The target is carcinoembryonic antigen-related cell adhesion molecule 1 from Microchiroptera.

Target sequence: MESLSAPVGRGPVPWNWLLLAVSLLNFWSLPTTAQLAIVSTNATEGQDVILRIRNKPPNVRGFMWYRGEEANYKHNIARLGMLQGHRPGPEHSGREQINFDGSLLIKNVTVKDTGIYTIVVYLPDSKKEIGFGRLNVYGE

Starting minibinder: QSELSDKEYQLKTLKEMPKDFVEDLAELFNNGASLEKLKEKLDEAIDEFEEKLDEIDEDDDEDDELNKIFNEFIDKAWEVYDSIFDKLSQ

Predicted complex (target, then binder):
């Protein structure tokens, strides 16, 4: 097997072999596409909490936030769209607001706010991504 | 029974709304409606859809079907909003 390089610099190795080796190493080292998620968050009753998004894709057209482990219409908290603006859903309690970056503000949290949350992010070309995360609210 | 008939009618109406909504928007577009008018009609369609969802009883045996219908409708609505956004951005 040929050496990948000369010491210090780029020696007279076959460039095709070096490019192949780098490509194979990059293939194994390349991260898979990172999945949309909600950052798990802990809070104490009475605090205002922001549930943040990890791995948000570019060019988002809108956000839909849900209470629970799925996109269930009865548990839609709110939605925010580039054209629609902010609209509450059936689970909206008056304490929630979606920020322009897609994060969810929940004011004056209580232990009842503990649980799994779901976000759906709508993208151009009829694409969407779904992510999950947990909020834990402790009573002291 | 009357209540079962009413619920079946409500579900049928909800299942047909996505198609009816698309047809109404296509007609408006073909008649030269502005993008702002199309957006207004889309907003109204979503409001009507959500109102009809709220009218349905809390019988748990229909929840999965209702959620499927909602997700199909809301996904189509986002598709139309995206198309309007793209045209307004040009």
């Amino acid at each position: 097997m040929e050496s990948l390089s000369a010491p210090v610099g780029r020696g007279p190795v076959p460039w095709n072999w070096l490019l192949l080796a780098v490509s194979l190493l990059n293939f194994w080292s390349l991260p898979t596409t990172a999945q949309l998620a909600i950052v798990s968050t802990n809070a104490t009753e009475g605090q205002d909490v922001i549930l943040r998004i990890r791995n948000k894709p570019p060019n988002v057209r809108g956000f839909m936030w849900y209470r629970g482990e799925e996109a269930n219409y009865k548990h839609n908290i709110a939605r925010l769209g580039m054209l629609q603006g902010h609209r509450p859903g059936p689970e909206h309690s008056g304490r929630e607001q979606i920020n322009f970056d897609g994060s969810l503000l929940i004011k004056n949290v209580t232990v009842k706010d503990t649980g799994i949350y779901t976000i759906v992010v709508y993208l151009p070309d009829s694409k969407k991504e779904i992510g999950f995360g947990r909020l834990n609210v402790y009573g002291e | 029974q009357s209540e079962l008939s009413d619920k079946e009618y409500q579900l049928k109406t909800l299942k047909e709304m996505p198609k009816d909504f698309v047809e109404d928007l296509a007609e408006l577009f073909n008649n030269g409606a502005s993008l702002e008018k199309l957006k207004e009609k889309l907003d109204e369609a979503i409001d009507e859809f959500e109102e009809k969802l709220d009218e349905i009883d809390e019988d748990d045996d229909e929840d999965d079907e209702l959620n499927k219908i909602f997700n199909e409708f809301i996904d189509k609505a986002w598709e139309v909003y995206d198309s309007i956004f793209d045209k307004l951005s040009q």

Every structure and binding outcome here is a computational prediction, not a measurement.

Design 1 changes binder Leu42 to Phe, Ile74 to Asn, Trp78 to Phe and Tyr81 to Glu. Leu42 has no steady contact, Ile74 touches target Met64, Trp78 covers the patch around target Gly62, Met64 and Tyr122, and Tyr81 rests on target Leu83 and Gln84. The thing to know about this set is that it strengthens the predicted interaction, making it the incumbent. Glu81 hydrogen-bonds to the backbone of the target's Met82–Gln84 loop, Phe42 leans on that loop, Asn74 bonds to target Arg79, and Phe78 covers most of the old patch. A carboxylate suits exposed backbone amides, though no change is isolated.

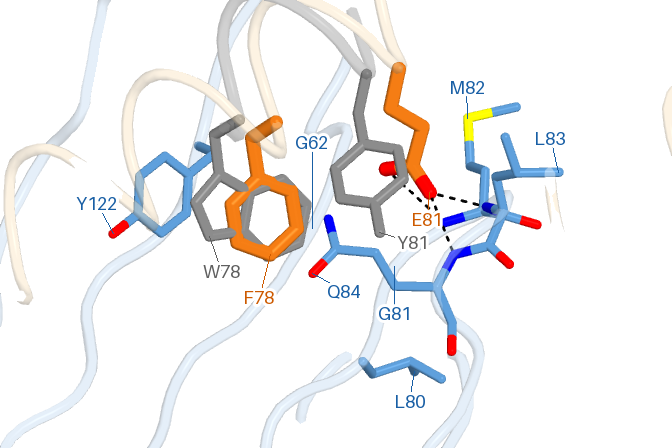
Trp78 to Phe and Tyr81 to Glu (old side chains gray, new orange) by target Gly62, Leu83 and Tyr122 (blue). Each close-up shows one of several predicted models, with close polar atoms joined by dashes; the text goes by what most predictions agree on, which may be fewer bonds.

Design 2 changes binder Leu35 to Phe, Ile46 to Val and Asp75 to Asn. Leu35 grazes target Leu83, Ile46 contacts target Gln84 and Arg87, and Asp75 forms a salt bridge with target Lys128. My guess from the models is that these weaken binding. Phe35 reaches target Leu83, but Val46 loses target Gln84 and Asn75 offers only a hydrogen bond. Those losses may outweigh the added packing.

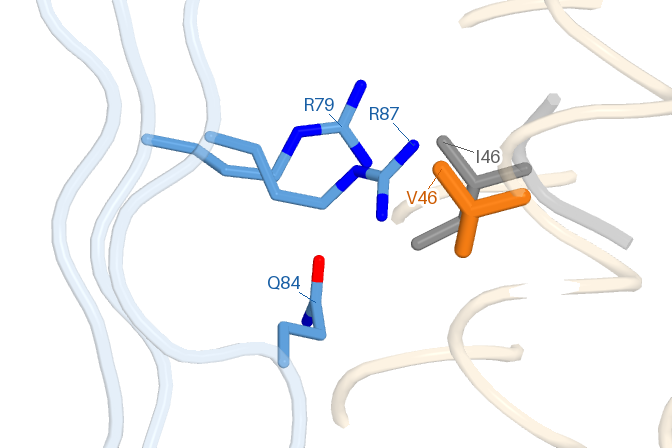
Ile46 to Val beside target Arg79, Gln84 and Arg87.

Design 3 changes binder Phe70 to Leu, Ala77 to Gly and Phe78 to Leu, all in helix 3. Phe70 touches target Met64, Tyr66 and Tyr73, Ala77 skims target Gln84, and Phe78 covers the target's Gly62 patch. With these changes, the modelled binder appears to bind far less tightly. It has no reliable placement, so smaller hydrophobic surfaces and a glycine-loosened helix are only possible causes.

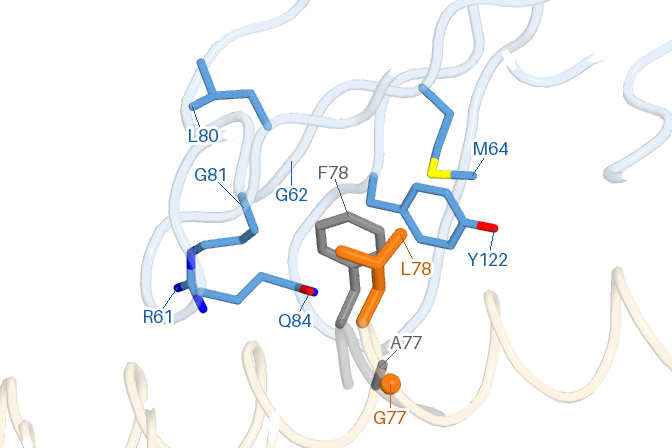
Phe78 to Leu and Ala77 to Gly near target Gly62, Met64 and Gln84.

Design 4 changes binder Phe42 to His, Asp47 to Ala, Phe78 to Leu and Asp82 to Asn. Both rings touch target Gln84, while the aspartates pair with target Arg87 and Arg61, respectively. Predicted outcome: a large loss of affinity. His42 preserves its position's contacts, but both salt bridges vanish and Leu78 reaches only target Tyr122. Lost charge pairing and poorer coverage probably combine.

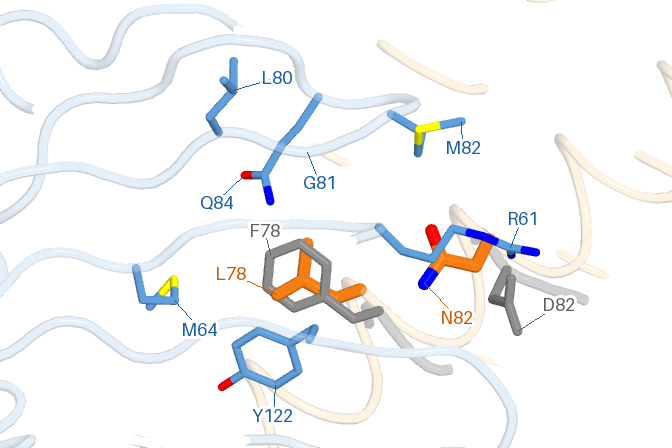
Phe78 to Leu and Asp82 to Asn near target Arg61, Met64 and Tyr122.

Design 5 changes binder Phe78 to Ser, Glu79 to Ala, Glu81 to Asp and Phe85 to Trp. Phe78 covers its patch, Glu79 bonds to target Ser126, and Glu81 and Phe85 hold target Met82 and Leu83. The computed outcome against the incumbent is a large loss. Ser78 retains only target Tyr122, Ala79 loses the hydrogen bond, and Asp81 and Trp85 engage less of the loop. Serine seems too small to replace a ring, but all four positions shed contacts.

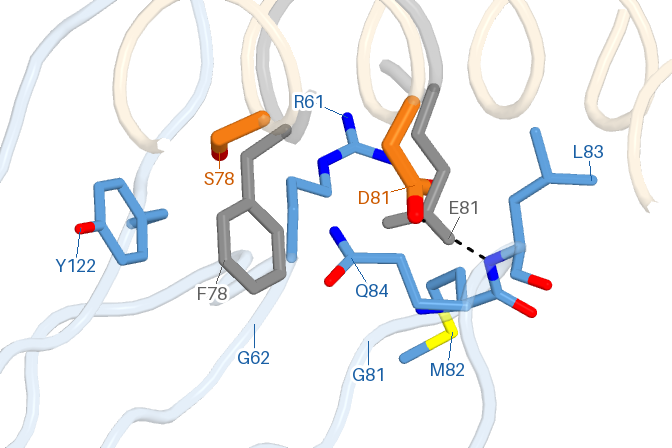
Glu81 to Asp and Phe78 to Ser near target Met82, Leu83 and Tyr122.

Design 6 changes binder Glu58 to Asp, Asn74 to Val, Phe78 to Trp and Phe85 to Trp. Glu58 has no steady partner, Asn74 bonds to target Arg79, Phe78 covers its patch, and Phe85 touches target Met82 and Leu83. The main point is that these greatly weaken the predicted interaction. Trp78 still covers the patch, but Val74 cannot make the hydrogen bond, and binder Phe70 loses target Tyr66. The larger rings may also disturb how the helix sits.

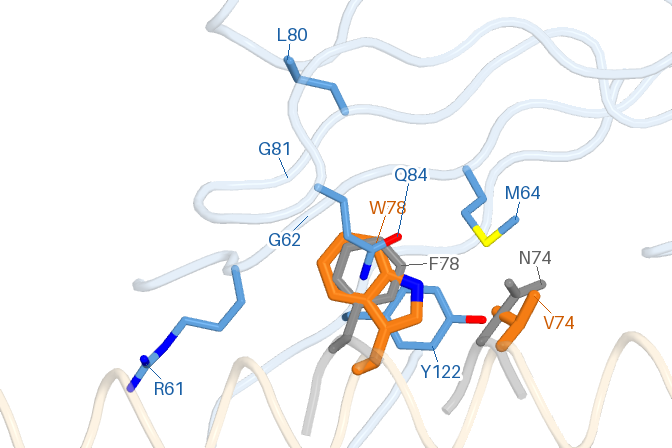
Phe78 to Trp and Asn74 to Val near target Gly62, Met64 and Tyr122.

Design 7 changes binder Glu50 to Asp and Glu58 to Asp. Glu50, in helix 2, pairs with target Arg87, while loop residue Glu58 is unengaged. My reading of the prediction is that binding is about unchanged, so the incumbent stays. Asp50 switches to target Arg79, and Asp58 reaches target Tyr73 and Lys74. Such polar contacts may add little when competing with water.

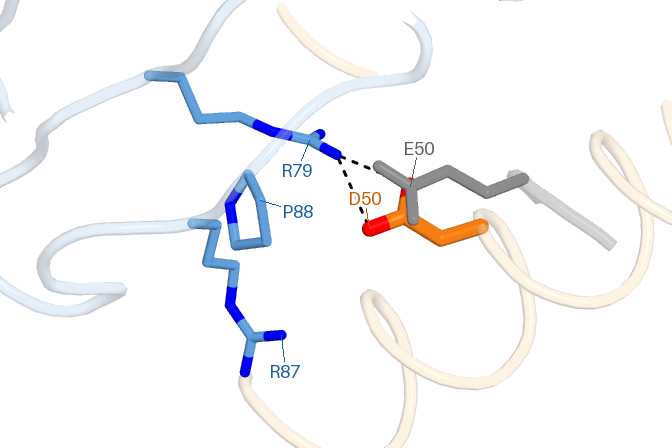
Glu50 to Asp beside target Arg79 and Arg87.

Design 8 changes binder Phe70 to Ile, Phe78 to Leu, Glu79 to Tyr and Asp82 to Arg. Both rings touch target Met64, Glu79 bonds to target Ser126, and Asp82 pairs with target Arg61. With these changes, the binder is predicted to hold far less tightly. Its placement is uncertain, but removing two rings and facing arginine with arginine could both hurt.

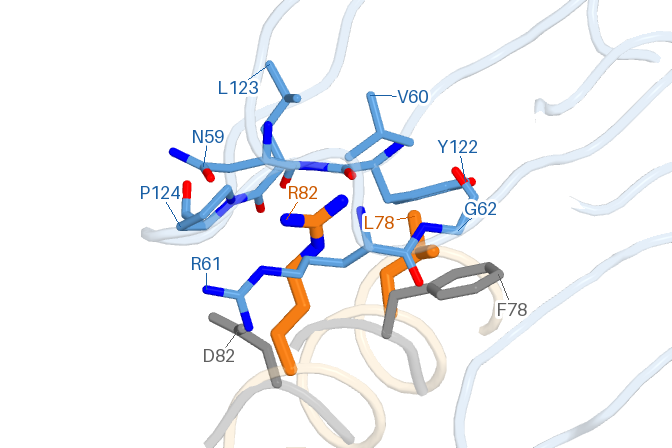
Phe78 to Leu and Asp82 to Arg, overlaid on the incumbent's pose, near target Arg61 and Tyr122.

Design 9 changes binder Glu50 to Pro, Leu53 to Ala and Glu58 to Lys. Glu50 pairs with target Arg87, Leu53 rests on target Tyr73, and Glu58 lacks a partner. Predicted outcome: a steep drop in affinity. No dependable complex emerges. Proline may disrupt helix 2, and losing acids probably suits this basic surface poorly.

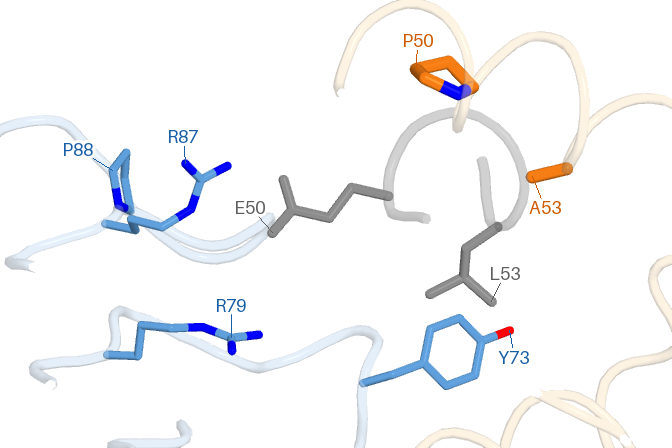
Glu50 to Pro and Leu53 to Ala, overlaid on the incumbent's pose, near target Tyr73 and Arg87.

Design 10 changes binder Asp63 to Tyr, Asp75 to Trp and Glu81 to Arg. These acids engage target Lys74, Lys128 and the Met82–Gln84 backbone, respectively. Relative to the incumbent, the modelled result is a large loss. The new rings find contacts, but the binder shifts, both salt bridges go, and Arg81 bonds only to target Gln84. Arginine's side chain cannot accept bonds from backbone amides, which may release the loop.

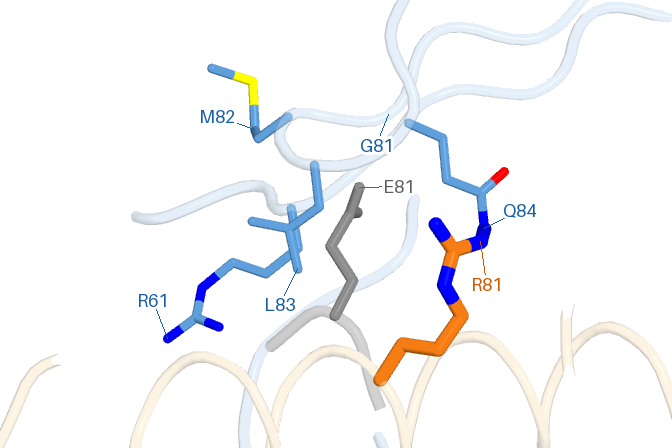
Glu81 to Arg beside target Met82, Leu83 and Gln84.

Design 11 changes binder Asp57 to Ser, Asp82 to Ser and Phe85 to Trp. Asp57 has no steady contact, Asp82 pairs with target Arg61, and Phe85 touches target Met82 and Leu83. What matters is that these strengthen the predicted interaction, giving a new incumbent. Ser57 and the binder's Glu58 backbone bond to target Lys74, Ser82 hydrogen-bonds to target Arg61, and Trp85 rests on target Met82. The new hydrogen bonds may more than repay the salt bridges lost at those basic residues.

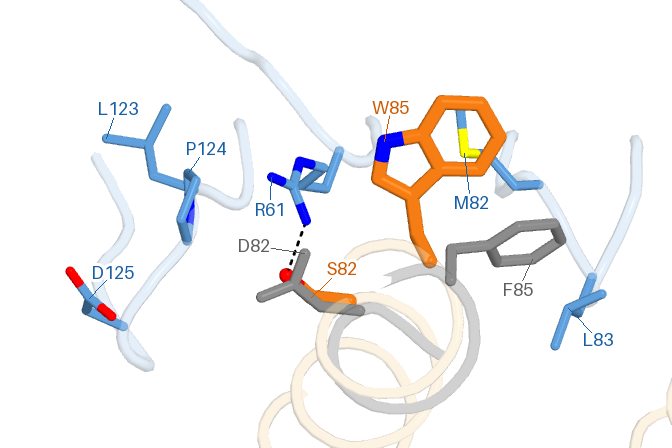
Asp82 to Ser and Phe85 to Trp near target Arg61, Met82 and Leu83.

Design 12 changes binder Asn67 to Lys and Glu81 to Asp. Asn67 bonds to the backbone of target Ala71 and Tyr73, and Glu81 to that of target Met82–Gln84. My guess from the prediction is that the pair strengthens binding, and it is carried forward. Lys67 forms a salt bridge with target Glu70, while Asp81 keeps the backbone bonds and adds a hydrogen bond to target Gln84. Either the charge pair or the shorter acid could be responsible.

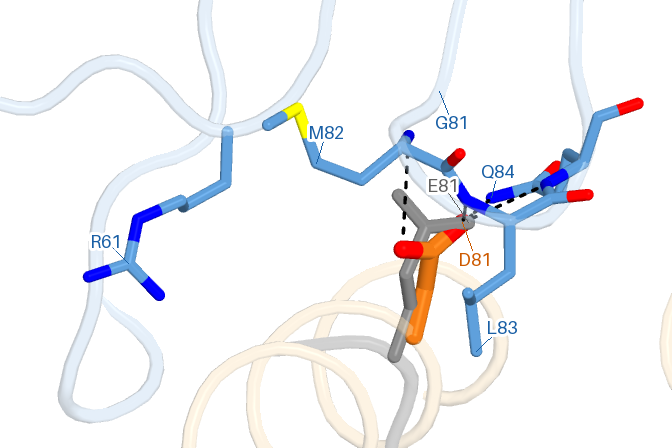
Glu81 to Asp beside target Met82, Leu83 and Gln84.

Design 13 changes binder Ser57 to Ala and Asp81 to Arg. Ser57 contacts target Tyr73 and Lys74, and Asp81 holds the target's Met82–Gln84 loop. With this pair, the modelled binder appears to bind much less tightly. No trustworthy pose remains, plausibly because neither replacement can reproduce the old hydrogen bonds.

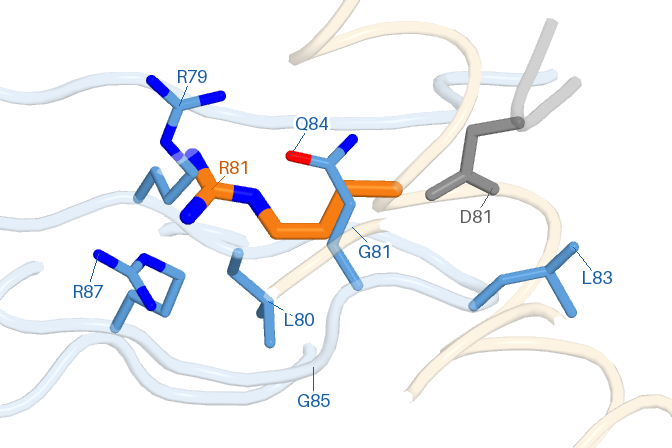
Asp81 to Arg, overlaid on the incumbent's pose, near target Leu83, Gln84 and Arg87.

Design 14 changes binder Leu35 to Phe, Lys39 to Ser, Leu66 to Trp and Phe70 to His. Leu35 grazes target Leu83, Lys39 touches target Gln84, and Leu66 and Phe70 meet target Tyr73. Predicted outcome: loss of affinity. Phe35 and Ser39 engage target Leu83 and Trp66 keeps target Tyr73, but His70 loses target Tyr66, and binder Asp54 and Ser57 release target Lys74. Added bulk and polarity may unsettle this target loop.

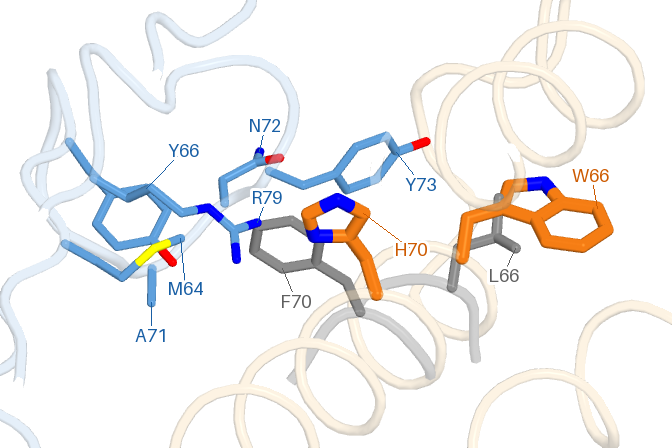
Phe70 to His and Leu66 to Trp near target Met64, Tyr66 and Tyr73.

Design 15 changes binder Glu58 to Val, Asp63 to Ala, Leu66 to Phe and Glu79 to Asp. The first two bond through their backbones to target Lys74 and Tyr73, Leu66 touches that tyrosine, and Glu79 bonds to target Ser126. Compared with the incumbent, the computed outcome is a loss. Phe66 keeps its partner and Asp79 gains contact with its own, but both backbone bonds disappear, suggesting a reshaped binder loop.

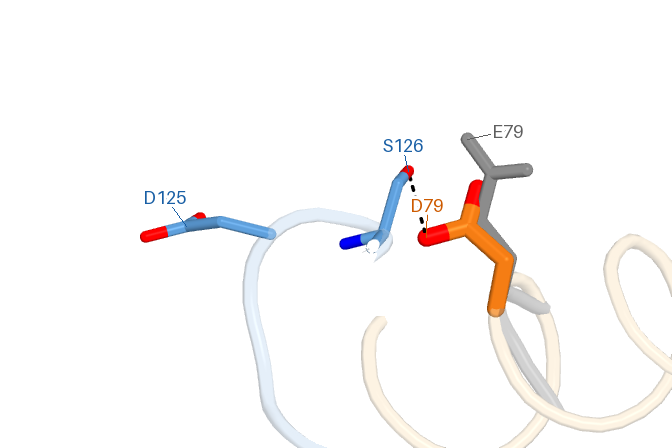
Glu79 to Asp beside target Asp125 and Ser126.

Design 16 changes binder Asp63 to Ser, Asp81 to Glu and Leu88 to Phe. Asp63's backbone bonds to target Tyr73, Asp81 holds target Met82–Gln84, and Leu88 brushes target Leu83. The thing to know is that these weaken the predicted interaction. Glu81 keeps the backbone bonds but not the extra bond to target Gln84, Ser63 loses its bond, and Phe88 finds no steady partner. Small losses at both ends may add up.

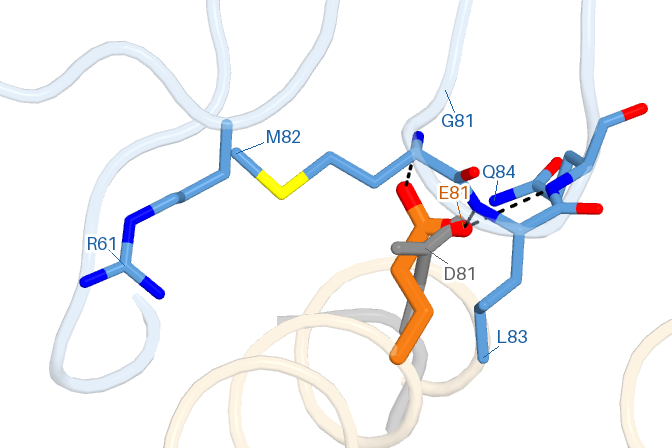
Asp81 to Glu beside target Met82, Leu83 and Gln84.

Design 17 changes binder Asp60 to His, Asp75 to Glu and Asp81 to Pro. Asp60's backbone bonds to target Tyr73, Asp75 pairs with target Lys128, and Asp81 holds target Met82–Gln84. I take the models to mean much weaker binding. Glu75 keeps the salt bridge, but His60 loses its bond and Pro81 merely touches target Leu83. Proline lacks the carboxylate and probably distorts helix 3.

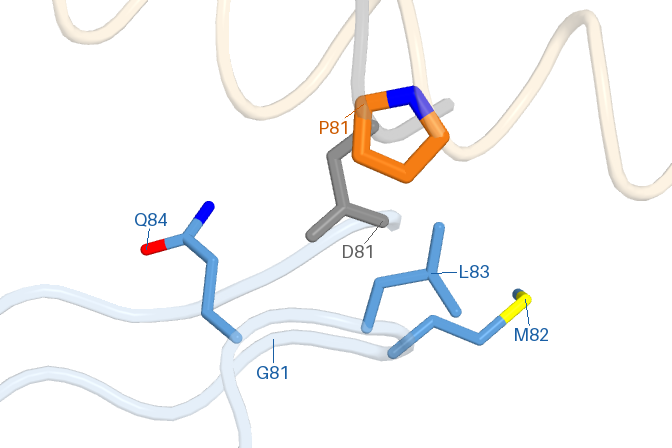
Asp81 to Pro beside target Gly81, Met82, Leu83 and Gln84.

The best overall is design 12, which includes the changes from designs 1 and 11 and is predicted to bind far better than the start, with a confidently modelled interface.

Final sequence: QSELSDKEYQLKTLKEMPKDFVEDLAELFNNGASLEKLKEKFDEAIDEFEEKLDEISEDDDEDDELKKIFNEFNDKAFEVDSSIWDKLSQ

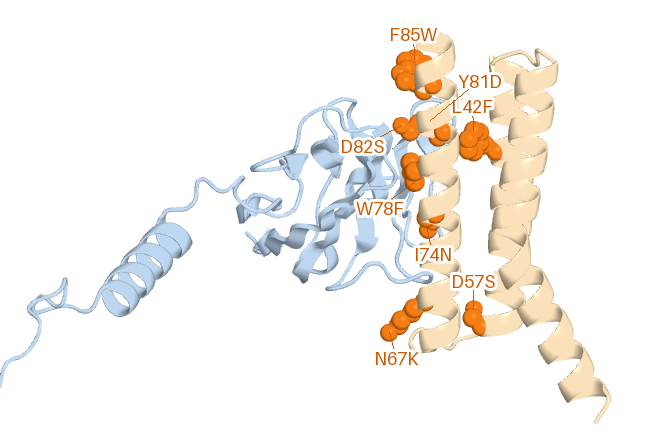
The final complex, with the target pale blue, the binder pale orange and side chains that differ from the start as orange spheres.

The predictions favor an acid at binder position 81, Asp in the best design, facing the target's Met82–Gln84 backbone, with binder Phe42 and Trp85 packed alongside. They favor Phe78 over target Gly62, Met64 and Tyr122, and Phe70 with Leu53 and Leu66 around target Tyr73. Around these, binder acids at 43, 47 and 50 meet target Arg87, Asp75 meets target Lys128, and Lys67 meets target Glu70. Small polar side chains at binder 57, 74 and 82 hydrogen-bond to target Lys74, Arg79 and Arg61, respectively.

The predictions disfavor replacing binder Phe70 or Phe78, putting arginine at 81, introducing proline or glycine into the contacting helices, and stripping acids from the binder's 58–63 loop. Because every design combines changes, these preferences are inferences, best supported at the repeatedly varied positions 70, 78 and 81.